# Fitting a minibinder to a plant polyketide cyclase/dehydrase family protein

A glutamate set among tyrosines and hydrophobic side chains was the most distinctive residue of this binding site. It lay on a strand of the target, a putative polyketide cyclase/dehydrase and lipid transport superfamily protein from flowering plants (Mesangiospermae).

Target sequence: MAEETQPKWEGRATAELKGSTAEQIWPFLEDFCNIDKFYPNLDKCYRVEGTPGQPGLVRHCATKIGWANEKLLTIDRTNRCLNYEVLENTAGFKNYVATLKVLPTEGDGEPAGCKIEWSFIADPFEGWRLEDLVSHRDYCLQFMAKKMEDAIKAQI

Starting minibinder, 78 residues: GEEEFDELVEYILDRIEEKAKKDKTGKTTIQIMLEVIEEVAEGAESGTIDPNFAKFNYDEKLRKRLKKELLNYALPGQ

The two are predicted to dock like this:
């Protein structure tokens, strides 16, 4: 029985942030265990293992009905890129690895802007379609981008 | 209206939470969510739950919107 004929799922989402620089946005993503400030519908996010800012850091993220533990694999502060994997979780993700990257953009107006690229690779997941997952990742990224820009404007 | 949609979402979330607590078979949150959506659709059609929820059985845009909203809760983090 050969169940390895299905290719892995790959997807990407992108958000444009025209009012915020990459230097302003990156710290929000770098602060791995506080993503609940920006991610939709999370009740909790907290560190369960590892050292903030270093590979091996594990965060626990939870909503009303589900949770996931996620492990930071790499972090490149120079290129504003981080890579992490989903460990145990209630959603059924297997071998899920994601990359977040913040890139400066060249805009005609002021202030300068940036772009967040969010990609993943995972085993196919029964009961869903790849485009449904990609669409959901895009929604989450747009939501987070807006919350991060709102936070910059509020200076709280 | 939007109040009816929000009420439906909350009702479904409560049912998912209850079912997940009782599940001993190892179902994922997505599997439980899909089961609950079908149970609510059937109950609304037969009148065992609020029949106003039956509208999403016949409105594909509303049903897609409901599914998207519930995913925000079933897929915590990434």

The binder's tail, residues 75 to 78, reached that glutamate, Glu70. Helix 1 lay against target Lys64 and Ile65, helix 2 met target Thr90, Phe125 and Trp128, and helix 4 faced target Asn41, His136 and Tyr139.

Nothing here was measured: the structures were computed, and each effect on binding was judged from a prediction model's assessment of the interface. Each variant was built from and compared with the best design so far, called the reference.

## 1. Y73L and G77Q

Tyr73, in helix 4, touched target Asn41, Thr63 and Ile65 and hydrogen-bonded to Asn41. The backbone of tail residue Gly77 bonded to target Tyr39 and Arg137.

The variant was predicted to bind worse and was dropped. Gln77 lay against target Glu70, but those hydrogen bonds disappeared, as did a salt bridge from binder Glu17 to target Lys64. Any of these losses could have contributed.

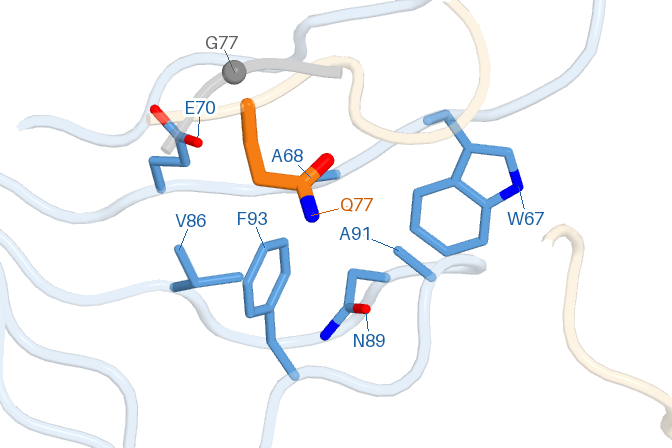
G77Q is shown with the old residue in gray, the new in orange and target residues, including Trp67, Glu70 and Phe93, in blue. The close-ups each come from a single predicted structure, whose polar contacts are dashed; a bond that most other predictions lack is treated as absent in the text.

## 2. E17Q and G77H

Glu17, in helix 1, formed a salt bridge with target Lys64, while Gly77 made its backbone bonds.

Predicted binding was about the same, so the reference stood. Gln17 bonded to the backbone of target Lys64. His77 settled among target Ile35, Tyr39, Cys61 and Tyr84 and hydrogen-bonded to Arg59 and Glu70. These gains may only have balanced the interactions given up.

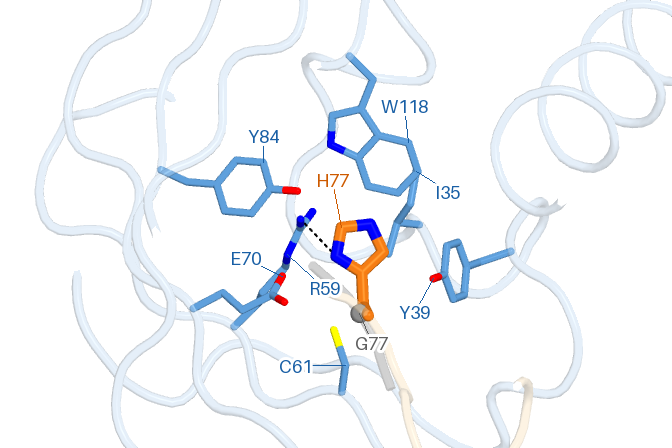
G77H is shown among target Tyr39, Arg59, Glu70 and Tyr84.

## 3. P76A and G77V

In the tail, Pro76 rested on target Ala62, Gly66 and Trp67, and Gly77 met target Tyr39 and Arg137 through its backbone.

This variant was predicted to bind better and became the reference. Ala76 still touched target Ala62 and Trp67. Val77 traded the backbone bonds for packing against target Tyr39, Leu42, Cys61 and Glu70. Valine plausibly filled a largely hydrophobic space, although removing proline's rigid ring may also have helped.

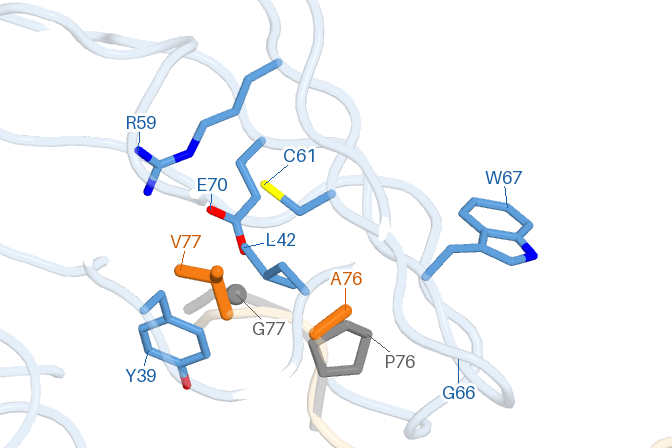
P76A and G77V are shown with target Tyr39, Leu42, Cys61 and Trp67.

## 4. L71F and Q78R

Leu71, in helix 4, lay against target Trp128 and His136. The terminal Gln78 touched target Phe93 and Tyr96, and its backbone bonded to Tyr84.

The pair was predicted to bind worse and was set aside. Phe71 kept leucine's partners, whereas Arg78 turned toward target Tyr39, Leu42, Arg59 and Cys61. Leaving the original aromatic partners to approach another positive charge may have been costly.

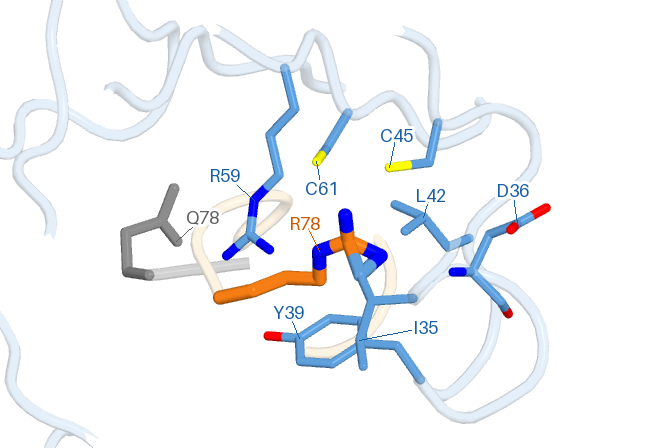
Q78R is shown near target Tyr39, Leu42, Arg59 and Cys61.

## 5. E17W and L71K

In the reference, Glu17 leaned on target Lys64, and Leu71 spanned target Trp128 and His136.

Worse binding was predicted, and neither replacement was kept. Trp17 only grazed the target, Lys71 lost target His136, and binder Tyr73 lost its bond to target Asn41. A flexible, charged lysine probably covered the aromatic rings less well than leucine.

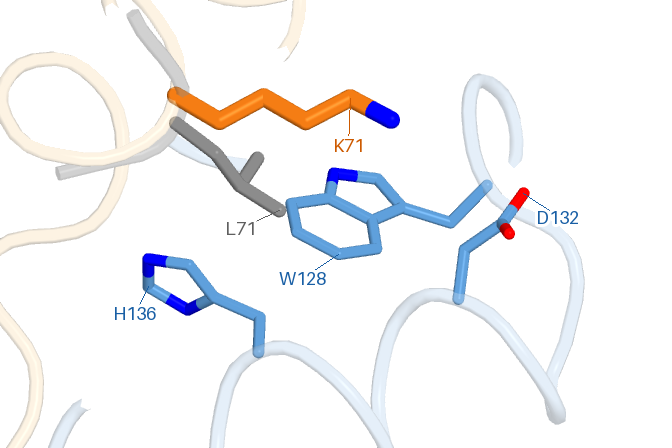
L71K is shown beside target Trp128, Asp132 and His136.

## 6. L34W and Q78F

Leu34, in helix 2, touched target Trp128, and Gln78 lay against target Phe93 and Tyr96.

The variant was predicted to bind worse and was discarded. Trp34 exchanged its packing for a hydrogen bond to the backbone of target Gly127. Phe78 moved to target Tyr39, Arg59 and Tyr84. Perhaps neither ring fitted the space its predecessor had occupied.

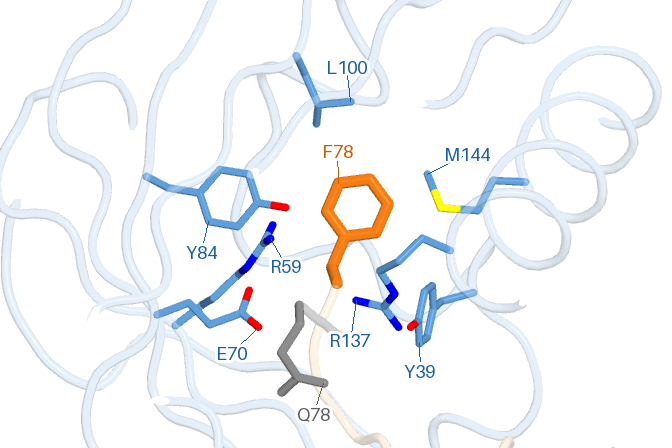
Q78F is shown with target Tyr39, Arg59, Glu70 and Tyr84.

## 7. T29I and N72L

Thr29, in helix 2, touched target Ile65 and Thr90 and hydrogen-bonded to the latter through both side chain and backbone. Asn72, in helix 4, lay against target His136 and Tyr139.

Better binding was predicted, and both replacements entered the reference. Ile29 kept the packing and the backbone-to-backbone bond, and Leu72 rested on target Tyr139. Hydrogen bonds were lost, including that from binder Tyr73 to target Asn41, so the gain may have come from burying more nonpolar surface at either position.

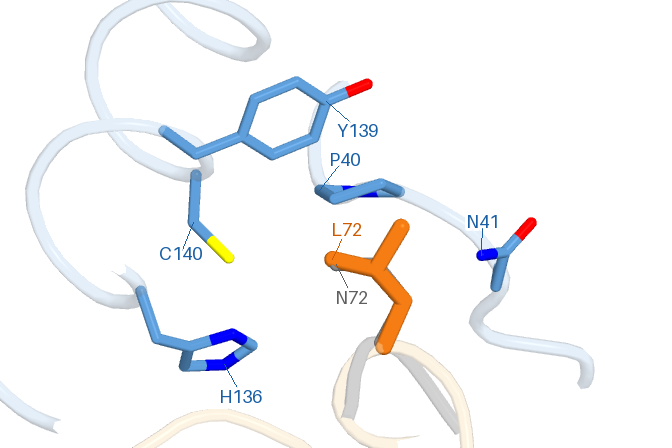
N72L is shown with target Asn41, His136 and Tyr139.

## 8. E17D and V77H

Glu17 now touched target Lys64 and Ile65, while Val77 sat among target Tyr39, Leu42, Cys61 and Glu70.

Predicted binding hardly changed, and the reference was retained. The shorter Asp17 scarcely reached the target. His77 hydrogen-bonded to target Arg59 and Glu70 while packing against Ile35, Tyr39, Cys61 and Tyr84. Histidine thus seemed a workable alternative in this partly polar pocket, though the two replacements could have offset each other.

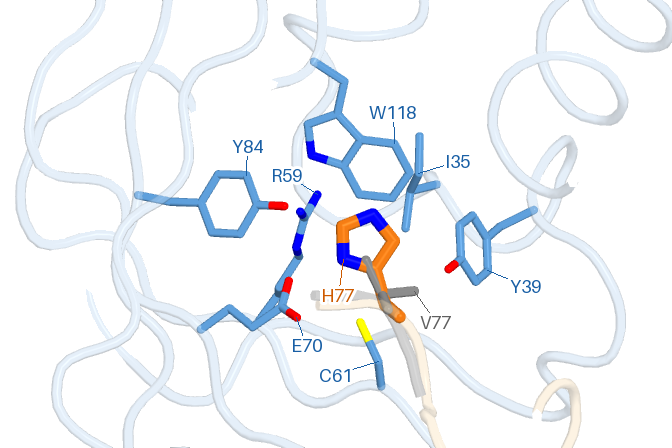
V77H is shown among target Ile35, Tyr39, Arg59 and Glu70.

## 9. E17D and Q78R

Glu17 lay along target Lys64 and Ile65, and Gln78 against target Val86, Phe93 and Tyr96.

This combination was predicted to bind worse and was dropped. Asp17 again made little contact. Arg78 formed a salt bridge with target Glu70, but left Val86 and Phe93 and pressed against Arg137. Burying a charge beside another arginine may have cost more than the salt bridge returned.

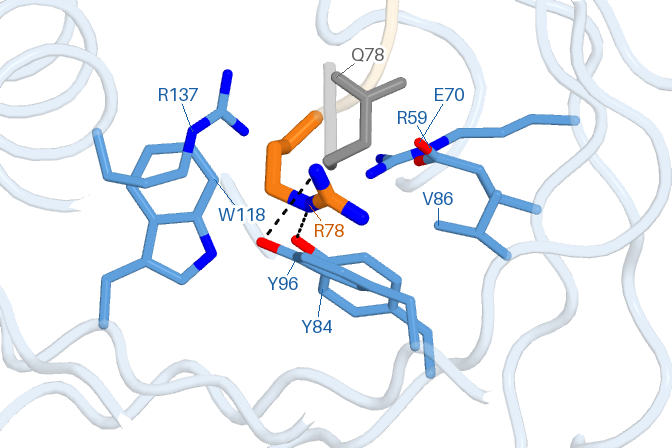
Q78R is shown near target Glu70, Tyr84 and Arg137, with the old binder laid onto the new pose.

## 10. E17D and L72A

Glu17 contacted target Lys64 and Ile65, and Leu72 covered target Tyr139.

With both shortened, the variant was predicted to bind worse and was not kept. Asp17 and Ala72 only brushed the target, and the packing on target Tyr139 vanished. Because E17D had also appeared in a neutral variant, losing the leucine was the likelier cause.

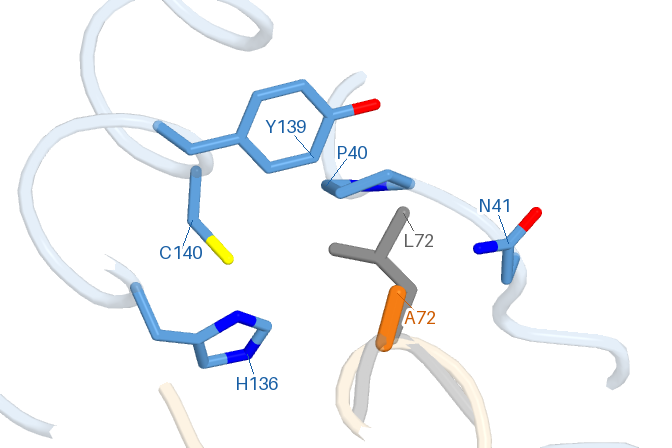
L72A is shown beside target Pro40, Asn41, His136 and Tyr139.

## 11. L34I and A76F

Leu34 by now only skimmed target Gly127, whereas Ala76 was tucked against target Cys61, Ala62 and Trp67.

The variant was predicted to bind far worse and was rejected. Ile34 had no stable contact. Phe76 reached more widely, including to target Tyr39, Leu42, Thr63 and Ala68, but binder Leu71 lost target His136. The bulky ring may have pushed the tail and helix 4 out of their preferred fit.

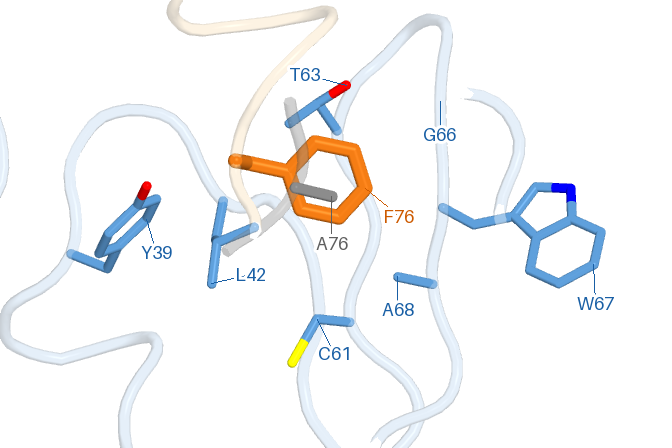
A76F is shown among target Tyr39, Leu42, Cys61 and Trp67.

## 12. L72F and A76G

Leu72 rested on target Tyr139, and Ala76 on target Cys61, Ala62 and Trp67.

The prediction was for worse binding, leaving the reference unchanged. Phe72 spread over target Pro40, Asn41, His136, Tyr139 and Cys140. Gly76 gained a backbone bond to target Tyr39 but lost alanine's packing. A looser tail, crowding by the ring, or both could have been responsible.

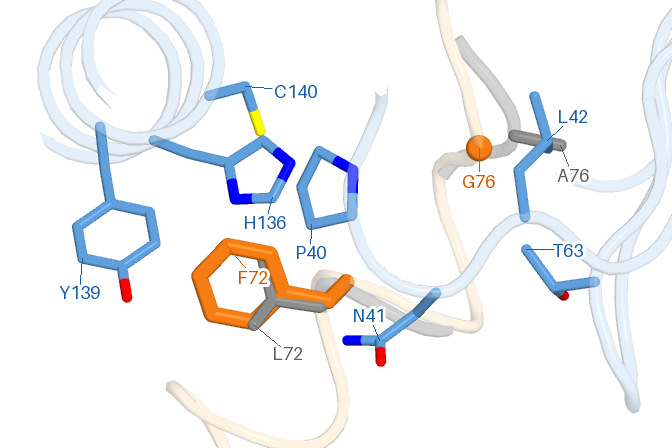
L72F and A76G are shown with target Pro40, Asn41, Thr63 and Tyr139.

## 13. L75I and A76Q

Leu75, at the base of the tail, touched target Phe93 and His136. Its neighbor Ala76 faced target Cys61, Ala62 and Trp67.

This variant was predicted to bind worse and was set aside. Ile75 kept the same partners, and Gln76 added hydrogen bonds to target Thr63 and the Trp67 backbone. These may not have repaid the burial of a larger, polar group, though isoleucine's different branching could also have mattered.

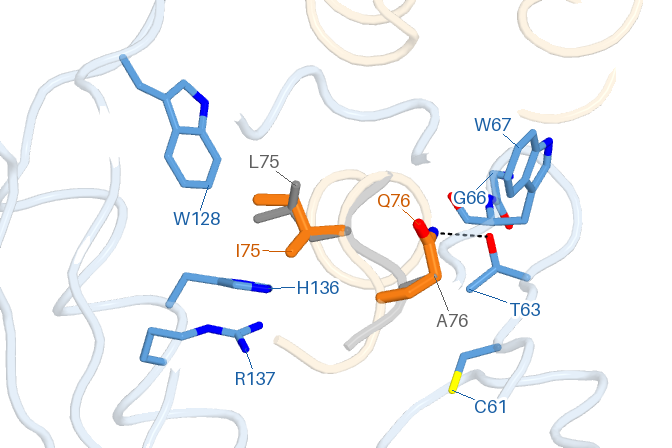
A76Q and L75I are shown with target Cys61, Thr63, Trp67 and His136.

## 14. L13R and A76L

Leu13, in helix 1, lay on target Lys64 and Ile65, while Ala76 occupied its niche beside target Cys61, Ala62 and Trp67.

Far worse binding was predicted, and both replacements were discarded. Arg13 made no lasting contact, binder Asp14 lost its salt bridge to target Lys64, and binder Ile16 left target Ile65. Leu76 shifted toward target Thr63 and Gly66. A loosened helix 1 and an overfilled niche were both plausible causes.

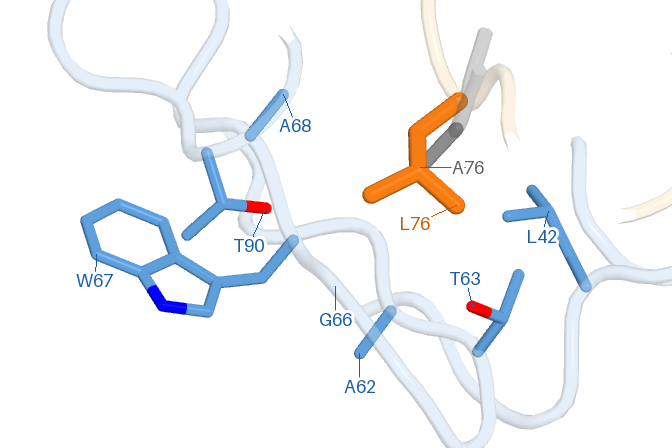
A76L is shown near target Ala62, Thr63, Gly66 and Trp67.

## 15. A74Q and V77K

Ala74, at the end of helix 4, lightly brushed target Ile65, Gly66, Thr90 and Ala91. Val77 sat against target Tyr39, Leu42, Cys61 and Glu70.

The variant was predicted to bind far worse and was dropped. It could not be placed reliably on the target, so no contacts could explain the result. Glutamine may have lacked room, or lysine's charge may have been hard to bury.

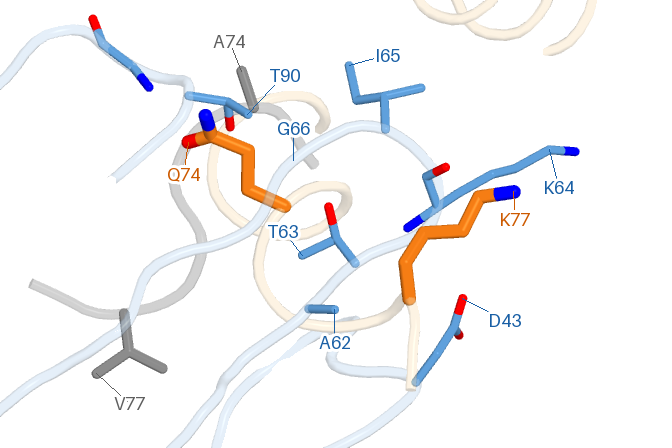
V77K and A74Q are shown near target Thr63, Ile65 and Thr90, with the variant laid onto the earlier design's pose.

## 16. T28I and L75M

Thr28, in the loop before helix 2, touched target Ala91, and Leu75 met target Phe93 and His136.

The pair was predicted to bind worse, so the reference stayed. Ile28 additionally reached target Phe125 and Met75 reached target Leu133, while binder Ile30 lost target Ala91. These small shifts did not clearly explain the outcome.

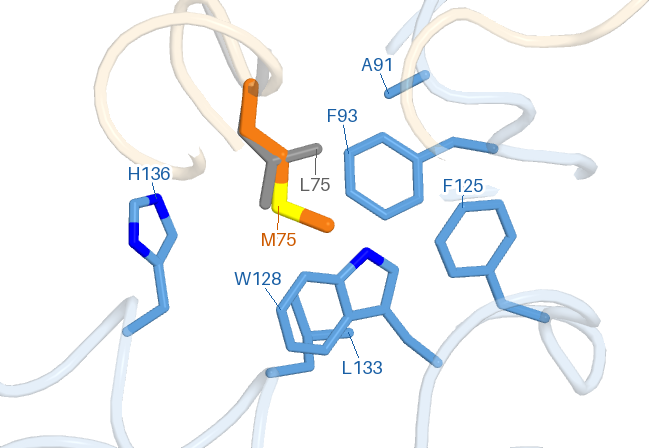
L75M is shown among target Phe93, Leu133 and His136.

## 17. K67R and A76E

Lys67, in helix 4, had no consistent partner, and Ala76 touched target Cys61, Ala62 and Trp67.

The variant was predicted to bind worse and was not adopted. Binder Arg67 likewise found no partner. Glu76 hydrogen-bonded to target Thr90 and the Trp67 backbone. Stripping water from a carboxylate in so small a space probably outweighed those bonds.

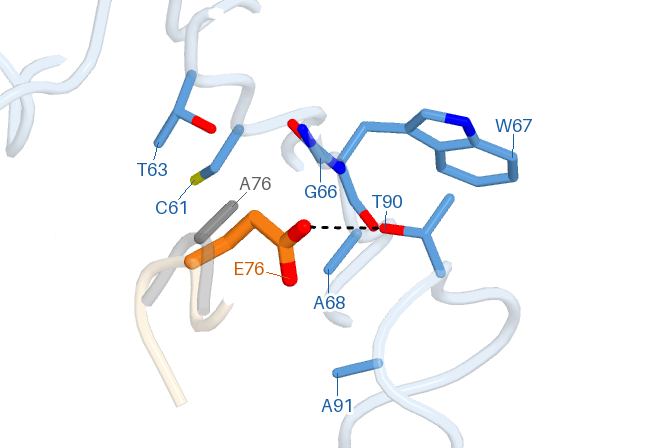
A76E is shown with target Cys61, Trp67, Ala68 and Thr90.

## The resulting design and what the target favored

Variant 7, carrying T29I, N72L, P76A and G77V, was the best overall. It was predicted to bind far better than the starting design, with a confidently modelled interface.

Final sequence: GEEEFDELVEYILDRIEEKAKKDKTGKTIIQIMLEVIEEVAEGAESGTIDPNFAKFNYDEKLRKRLKKELLLYALAVQ

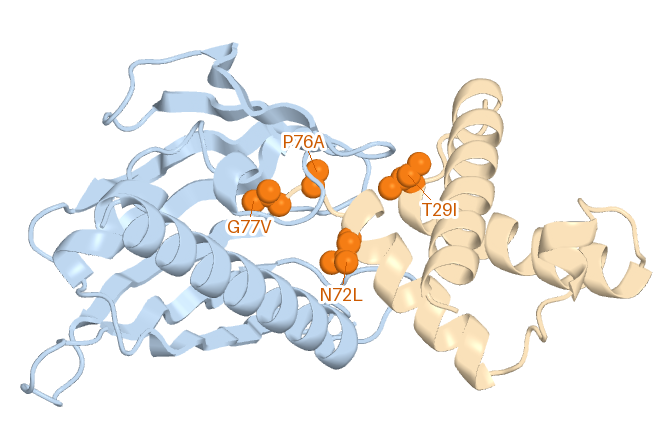
The whole final complex is shown with the target pale blue, the binder pale orange and the side chains that differ from the start as orange spheres.

The predictions favored hydrophobic side chains along the binder's helices: Leu13, Ile16 and Ile29 around target Ile65, Ile30 and Leu71 on target Trp128, and Leu72 on target Tyr139. Binder Glu10 and Asp14 paired with target Lys64, and binder Tyr73 lay against target Asn41 and Ile65.

In the tail they favored leucine at 75, a small alanine at 76, valine or possibly histidine at 77, and glutamine at 78. They disfavored glycine or larger residues at 76, arginine or phenylalanine at 78, and positive charge at 13, 71 or 77, although replacements always came in pairs, so each preference remained an inference. Close fit appeared to matter more to predicted binding than extra contacts or hydrogen bonds.